# Mutating a nanobody against the EcoKI R subunit

The target comes from subunit R of EcoKI, a bacterial type I restriction enzyme. The site is a mostly helical surface mixing hydrophobic and charged side chains, and the binder is a 115-residue nanobody.

Target sequence: MPDPWYYKGVKNAAKKVEIDLVAKIRKHTDDPKFIKLGDRLEKLREQHEQGLLNSIEFLKMLLELAKEAAAEKEVILEEEVDKGKAALTELFNGVKNTNTPVIVKRIVADIDDIVKIVRSDVWQNTTTGRKEVKKALRSVVCVKYKIKDKEVFDKAYNYIEQYY

Starting nanobody: QVQLQESGGGLVQAGGSLRLSCAASGSIDSDSRVTWYRQAPGKQREWVATMLEANFPIYASSVEGRFTLSRDNAKNTVYLQMNSLKPEDTAVYYCNLRQGGEDYWGQGTQVTVSS

The predicted pose of the binder on its target:
Amino acid sequence: MPDPWYYKGVKNAAKKVEIDLVAKIRKHTDDPKFIKLGDRLEKLREQHEQGLLNSIEFLKMLLELAKEAAAEKEVILEEEVDKGKAALTELFNGVKNTNTPVIVKRIVADIDDIVKIVRSDVWQNTTTGRKEVKKALRSVVCVKYKIKDKEVFDKAYNYIEQYY
Amino acid sequence: QVQLQESGGGLVQAGGSLRLSCAASGSIDSDSRVTWYRQAPGKQREWVATMLEANFPIYASSVEGRFTLSRDNAKNTVYLQMNSLKPEDTAVYYCNLRQGGEDYWGQGTQVTVSS
């Protein structure tokens, strides 16, 4: 039999999950999928307040809802990276001597690969994270593909910072 | 399906050297990407070095000048030569191969650098 401290821990865990879930849903208030998740969260809250769900059942359902919210966020992040790849493609299509479709695809693929390898979590917020991404970008654009145009490099970096 | 095995880890004094190997069970294509990561206890996994393609290595700033990637196609193996080791280099080192759109991982090799 779990002791009283076990049941207090479940209530605390449920509250933490609920707070995190509310924060995620509020970041996407114009997305119908997150609006629906918000409605489901409110219904779970009501059921728990009415005594229709105990704290263990409530925590389990909150965790399932959090999994769904995380999956939807991952789709949104992948869509942003796709926009970044499109922007980089347009940028490199405009670069003389390297603007064949095959070469542009290679440049964009190499950039996509190395950025995903080098970036840390929330890398845009640290000097170290930004420096590592810039170094990796320089290695591909300037060293591998011999593109020395600073304006092209700066535009590529700005797209990476925005979309990756 | 490719299997990866890391080896060459161990205990070494600061300033010493180790050579890690990442051996693949099959051929490593010339356009394949081989990456070394490391992870110390309680820390996030950290990128160390990448061989983007044969003969194009890229290094993290923390290891550049001290670590060198090389590749032996006859043995289907990528090496990480680690010189001038520091206690901060202590971690489990993992090899990743990206080939044919798939990612393959080894189980890791422990490197411990004593002061």

Nothing here is measured: both structures and binding effects are computational predictions. Numbering runs sequentially along each chain, without an antibody scheme. Mutations are always in the nanobody, and each variant is compared with the parent sequence, meaning the best design so far.

## 1. I58P and Y59R

With I58P and Y59R, the nanobody is predicted to grip far worse. In the parent's CDR2, I58 rests against target I114 and S139, and Y59 makes a backbone hydrogen bond to target K135. The variant has no reliable pose, possibly because proline distorts this stretch of backbone.

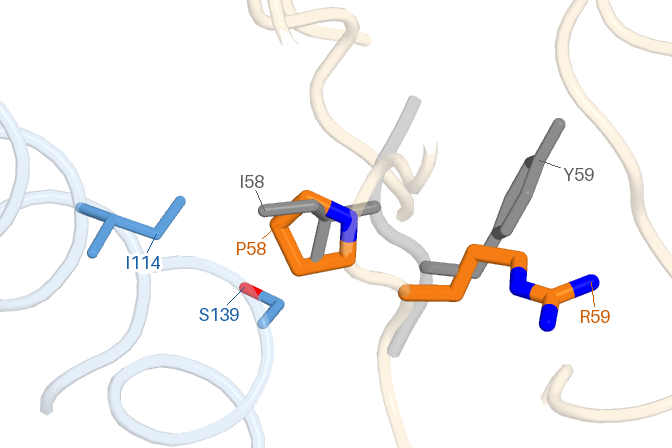
I58P and Y59R near target I114 and S139, with old side chains gray, new ones orange and target residues blue. Dashes in these pictures mark polar contacts in a single prediction; the text counts only contacts that most of the models share.

## 2. R33L and T35A

Introducing R33L and T35A greatly loosens the predicted grip. In CDR1, R33 forms a salt bridge with target D113 and lies against target I117, which T35 only grazes. Both replacements remove polar groups, but without a convincing modelled complex, neither can be singled out.

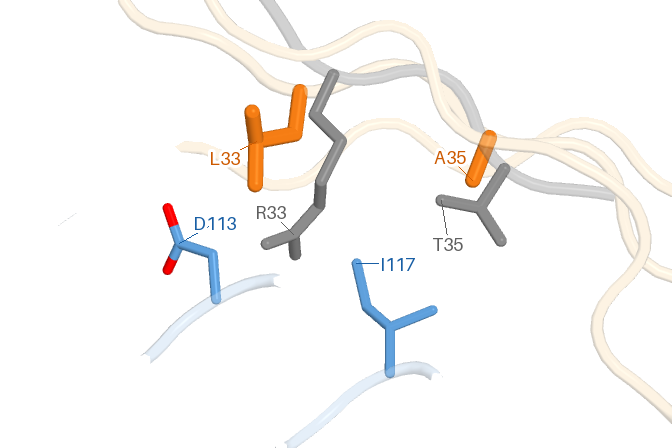
R33L and T35A beside target D113 and I117.

## 3. L52F and E53Y

The L52F, E53Y variant has much lower predicted affinity. The parent's L52 just brushes target V140, while E53 pairs with target K144. No dependable pose emerges, so the lost charge and added aromatic bulk are both suspects.

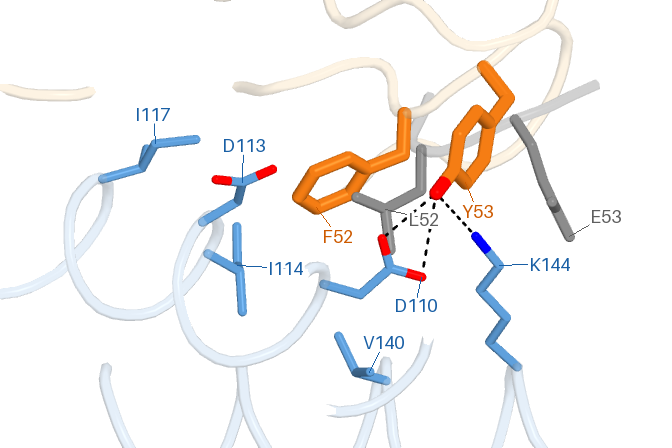
L52F and E53Y among target residues including D110, V140 and K144.

## 4. E53K and F56M

If E53K and F56M are applied, binding is expected to drop sharply. Binder F56 normally covers target S139, V143 and K144. The variant cannot be placed reliably, though lysine at position 53 would plausibly repel the target K144 that glutamate attracts.

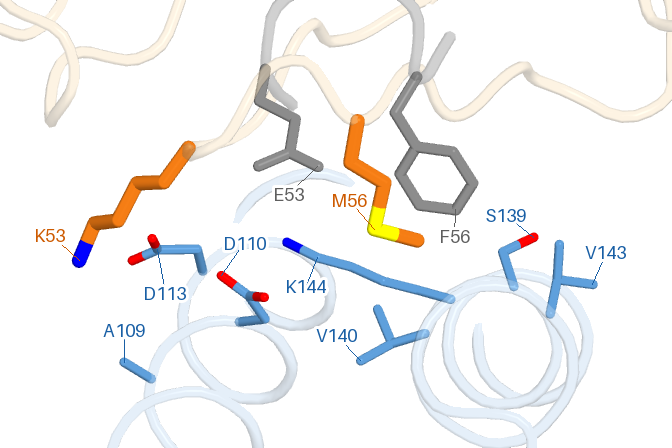
E53K and F56M near target S139, V143 and K144.

## 5. Y59Q

In silico, Y59Q's affinity is on par with the parent sequence. The backbone hydrogen bond to target K135 survives, as it needs no particular side chain.

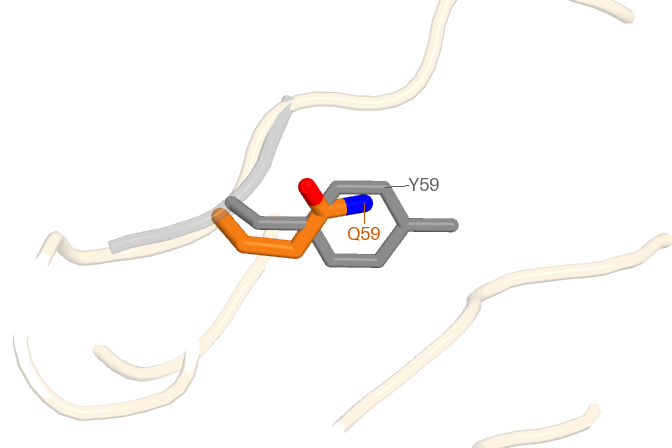
Y59Q, with no target residue near enough to draw.

## 6. Y59S

The Y59S nanobody is expected to bind about as avidly as the parent sequence. Serine also keeps the backbone bond to target K135, suggesting the ring contributes little. Binder I58 loses contact with target S139 at no evident cost.

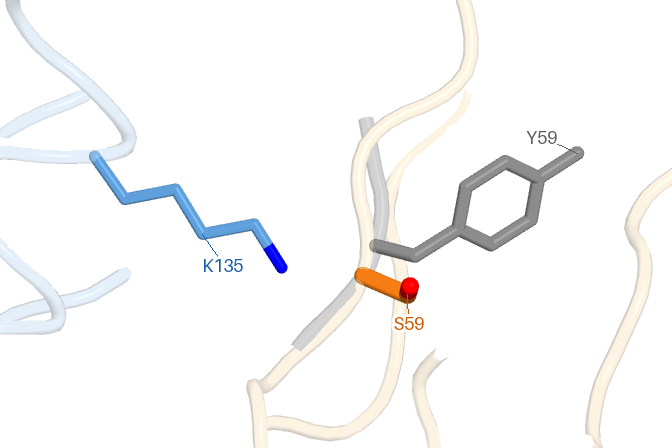
Y59S beside target K135.

## 7. I58V

With I58V, the modelled grip is about the same. The shorter valine still reaches target I114 and S139, and binder S61 now meets target K135. The starting nanobody remains the parent sequence.

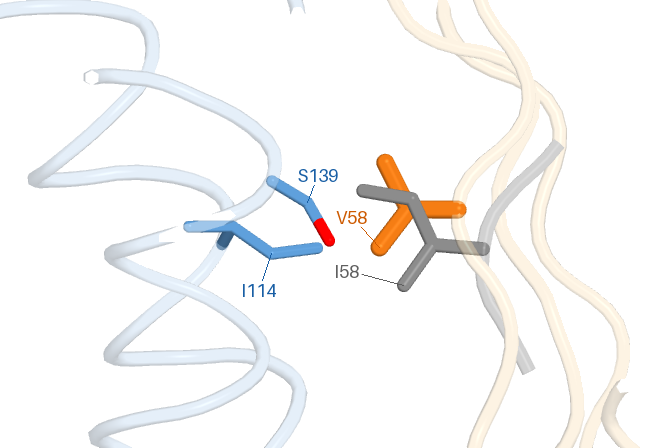
I58V next to target I114 and S139.

## 8. R33N

Putting R33N into the parent sequence improves its predicted grip. A hydrogen bond to target D113 replaces arginine's salt bridge and packing, and binder L52 gains contact with target D110. Perhaps the shorter side chain lets the neighbouring loop settle closer. R33N is carried forward.

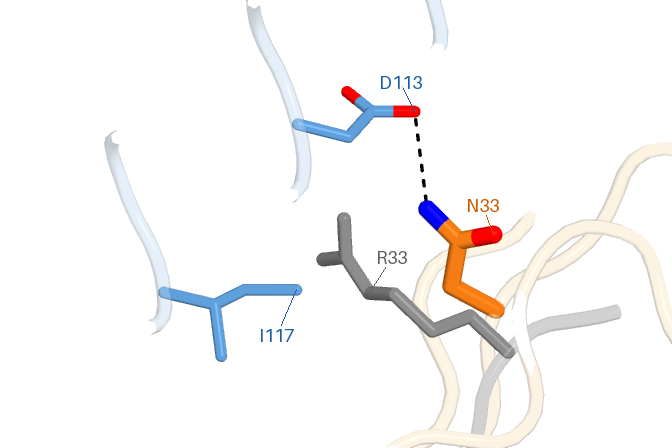
R33N alongside target D113 and I117.

## 9. N33G and L52H

For N33G with L52H, computed affinity is lower. Glycine gives up the hydrogen bond to target D113, while histidine keeps target D110 and adds target I114. Binder F56 and I58 both leave target S139, and new packing elsewhere apparently fails to compensate.

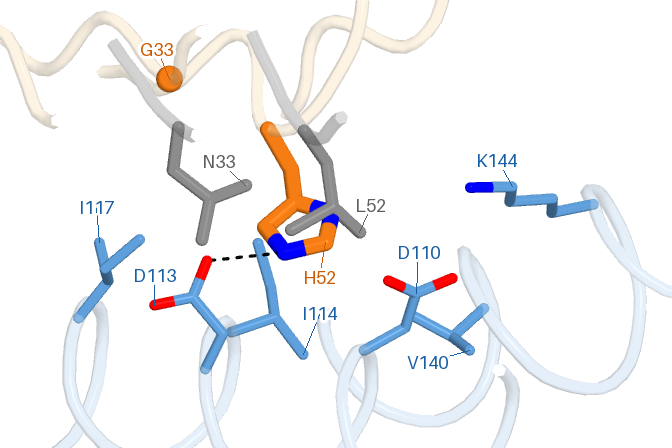
N33G and L52H near target D110, D113 and I114.

## 10. N33K and T35M

Apply N33K and T35M, and predicted binding falls steeply. The parent's N33 bonds to target D113 and T35 skims target I117, but the variant has no trustworthy pose for comparison. Lysine should suit an acidic neighbour, so crowding by methionine is one possibility.

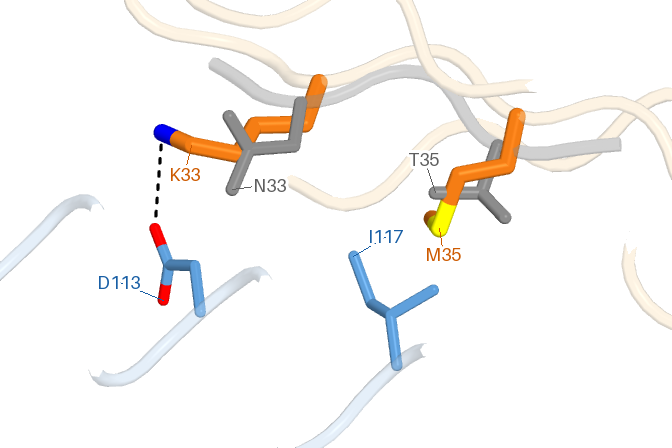
N33K and T35M beside target D113 and I117.

## 11. T35K and E53Q

In silico, affinity declines substantially with T35K and E53Q. K35 gains a salt bridge to target D113 and fuller contact with target I117. Q53 hydrogen bonds to target D110 and K144, giving up the salt bridge to the latter. Binder Y59 and S61 lose their backbone bonds to target K135 and E132, suggesting that local gains disturb the wider fit.

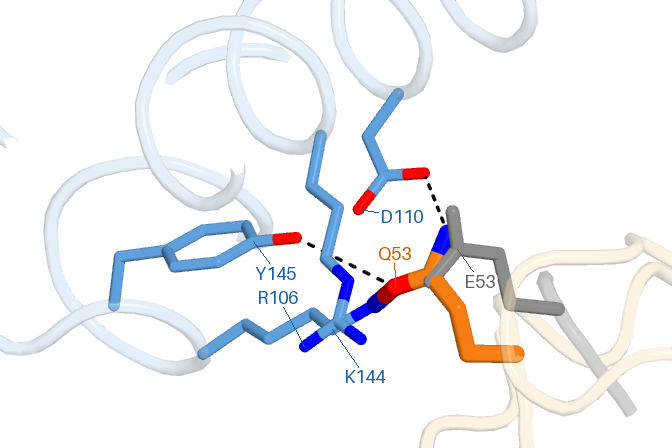
E53Q with target R106, D110, K144 and Y145.

## 12. L52A and F56E

The nanobody with L52A and F56E is predicted to bind less avidly. Alanine no longer reaches target D110, and glutamate retains only a glancing contact with target V143 in place of the ring's packing. Binder N33 also loses its bond to target D113.

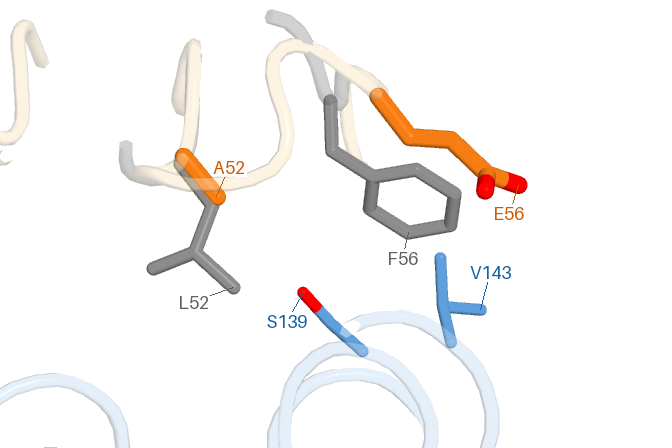
L52A and F56E near target S139 and V143, with the old binder laid onto the new pose.

## 13. L52M and E53D

With L52M and E53D, the nanobody is predicted to grip better. Flexible methionine keeps contact with target D110 and extends to hydrophobic target I114. Aspartate preserves the salt bridge to target K144, though it too sits near the like charge of target D110. The extra packing may explain the gain, but neither mutation is tested alone. Both are carried forward.

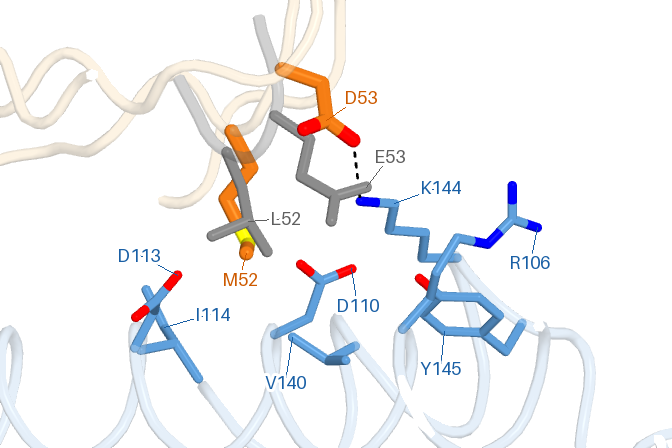
L52M and E53D near target D110, I114 and K144.

## 14. M52F and R98Y

Adding M52F and R98Y severely weakens the modelled grip. The parent's M52 lies against target D110 and I114, while R98 in CDR3 hardly reaches target D113. No credible complex results, as with the earlier F52 variant, so this ring may fit poorly.

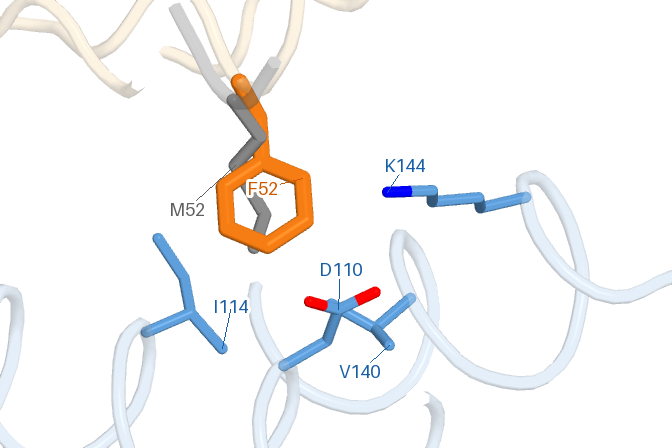
M52F among target D110, I114, V140 and K144.

## 15. D53N and F56W

The D53N, F56W variant has lower predicted affinity. Neutral asparagine trades the salt bridge with target K144 for a hydrogen bond to target D110. Tryptophan keeps target V143 and K144 but loses S139, so the larger ring buys no broader contact.

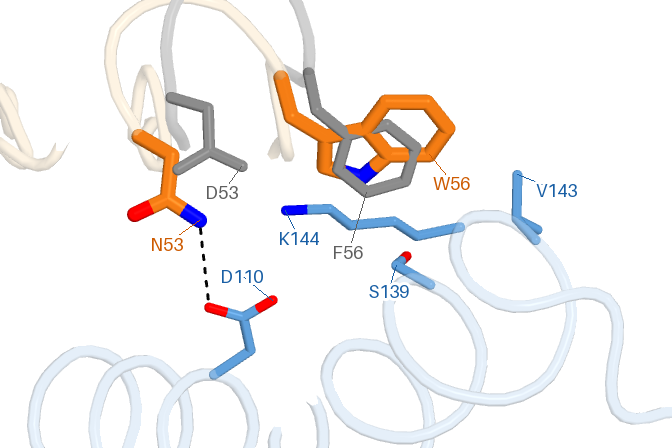
D53N and F56W with target D110, S139, V143 and K144.

## 16. N33K and F56G

If N33K and F56G are applied, predicted binding goes up. Where asparagine offers a hydrogen bond, lysine forms salt bridges with target D110 and D113 and lays its chain along target I117. Glycine abandons the ring's contacts, yet binder T35 now packs against target I117, Y37 bonds to that residue's backbone, and W47 meets target E132.

Removing the ring may let the nanobody reseat. Given variant 10, N33K's effect cannot be separated from its partner's. Both mutations join the parent sequence.

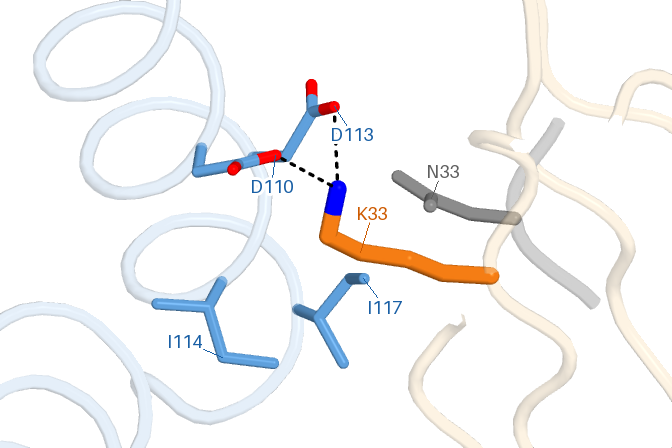
N33K with target D110, D113, I114 and I117.

## 17. K33R and R98L

Computed affinity declines sharply with K33R and R98L. Arginine at 33 keeps the salt bridges but loses lysine's packing and approaches positively charged target K144. The parent's R98 by now pairs with target D113 and lies against target I117, whereas leucine scarcely reaches D113. Either change could be costly.

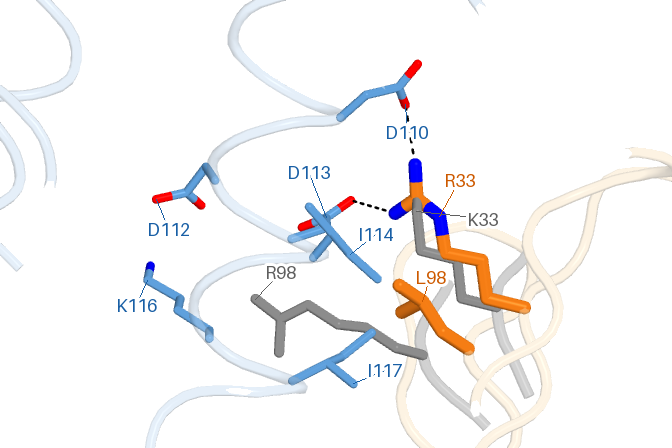
K33R and R98L near target D110, D113, K116 and I117.

## 18. A54P and N55D

With A54P and N55D, the nanobody is expected to bind about as avidly as the parent sequence. Position 54 makes no lasting contact either way. D55 keeps target V143 but loses asparagine's contact with target K144 and its bond to the target S139 backbone. New packing between binder Y37 and target I117 may offset this. The pair is not kept.

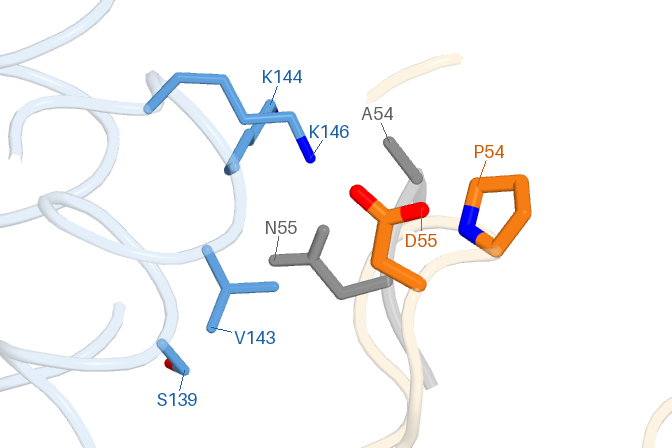
A54P and N55D near target S139, V143, K144 and K146.

## What this target wants

The best design is variant 16, carrying R33K, L52M, E53D and F56G relative to the start, with far better predicted binding.

Final nanobody: QVQLQESGGGLVQAGGSLRLSCAASGSIDSDSKVTWYRQAPGKQREWVATMMDANGPIYASSVEGRFTLSRDNAKNTVYLQMNSLKPEDTAVYYCNLRQGGEDYWGQGTQVTVSS

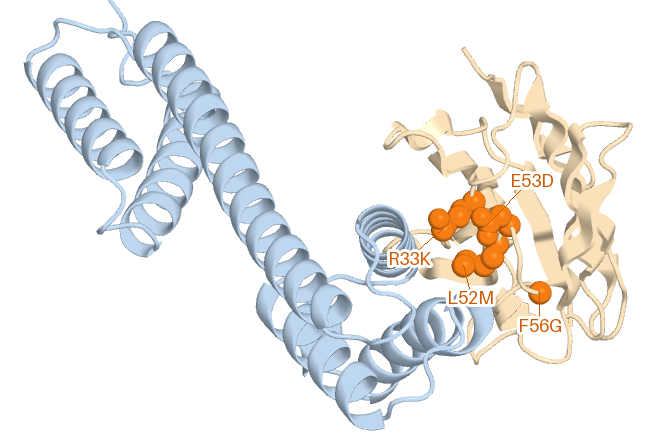
The final complex, with the target pale blue, the binder pale orange and side chains that differ from the start as orange spheres.

The predictions favor complementary charges around a hydrophobic centre. Binder K33 pairs with target D110 and D113, R98 with target D113, and D53 and E64 with target K144 and K135, respectively. Charge alone is a poor guide, however, since neutral asparagine outperforms arginine at binder position 33.

At the centre, binder T35, T50, M52 and I58 cover target I114 and I117, while W47 covers target V118. The favored design keeps a small side chain at 35, a flexible hydrophobe at 52 and glycine at 56, with isoleucine or valine acceptable at 58. Hydrogen bonds involving backbone atoms anchor binder Y37, N55, Y59 and S61, and position 59 tolerates glutamine or serine.

The predictions disfavor variants with long side chains at binder position 35, aromatic rings at 52, no acid at 53, proline at 58 or a replacement for R98. All of these come from paired mutations, so treat each as an inference.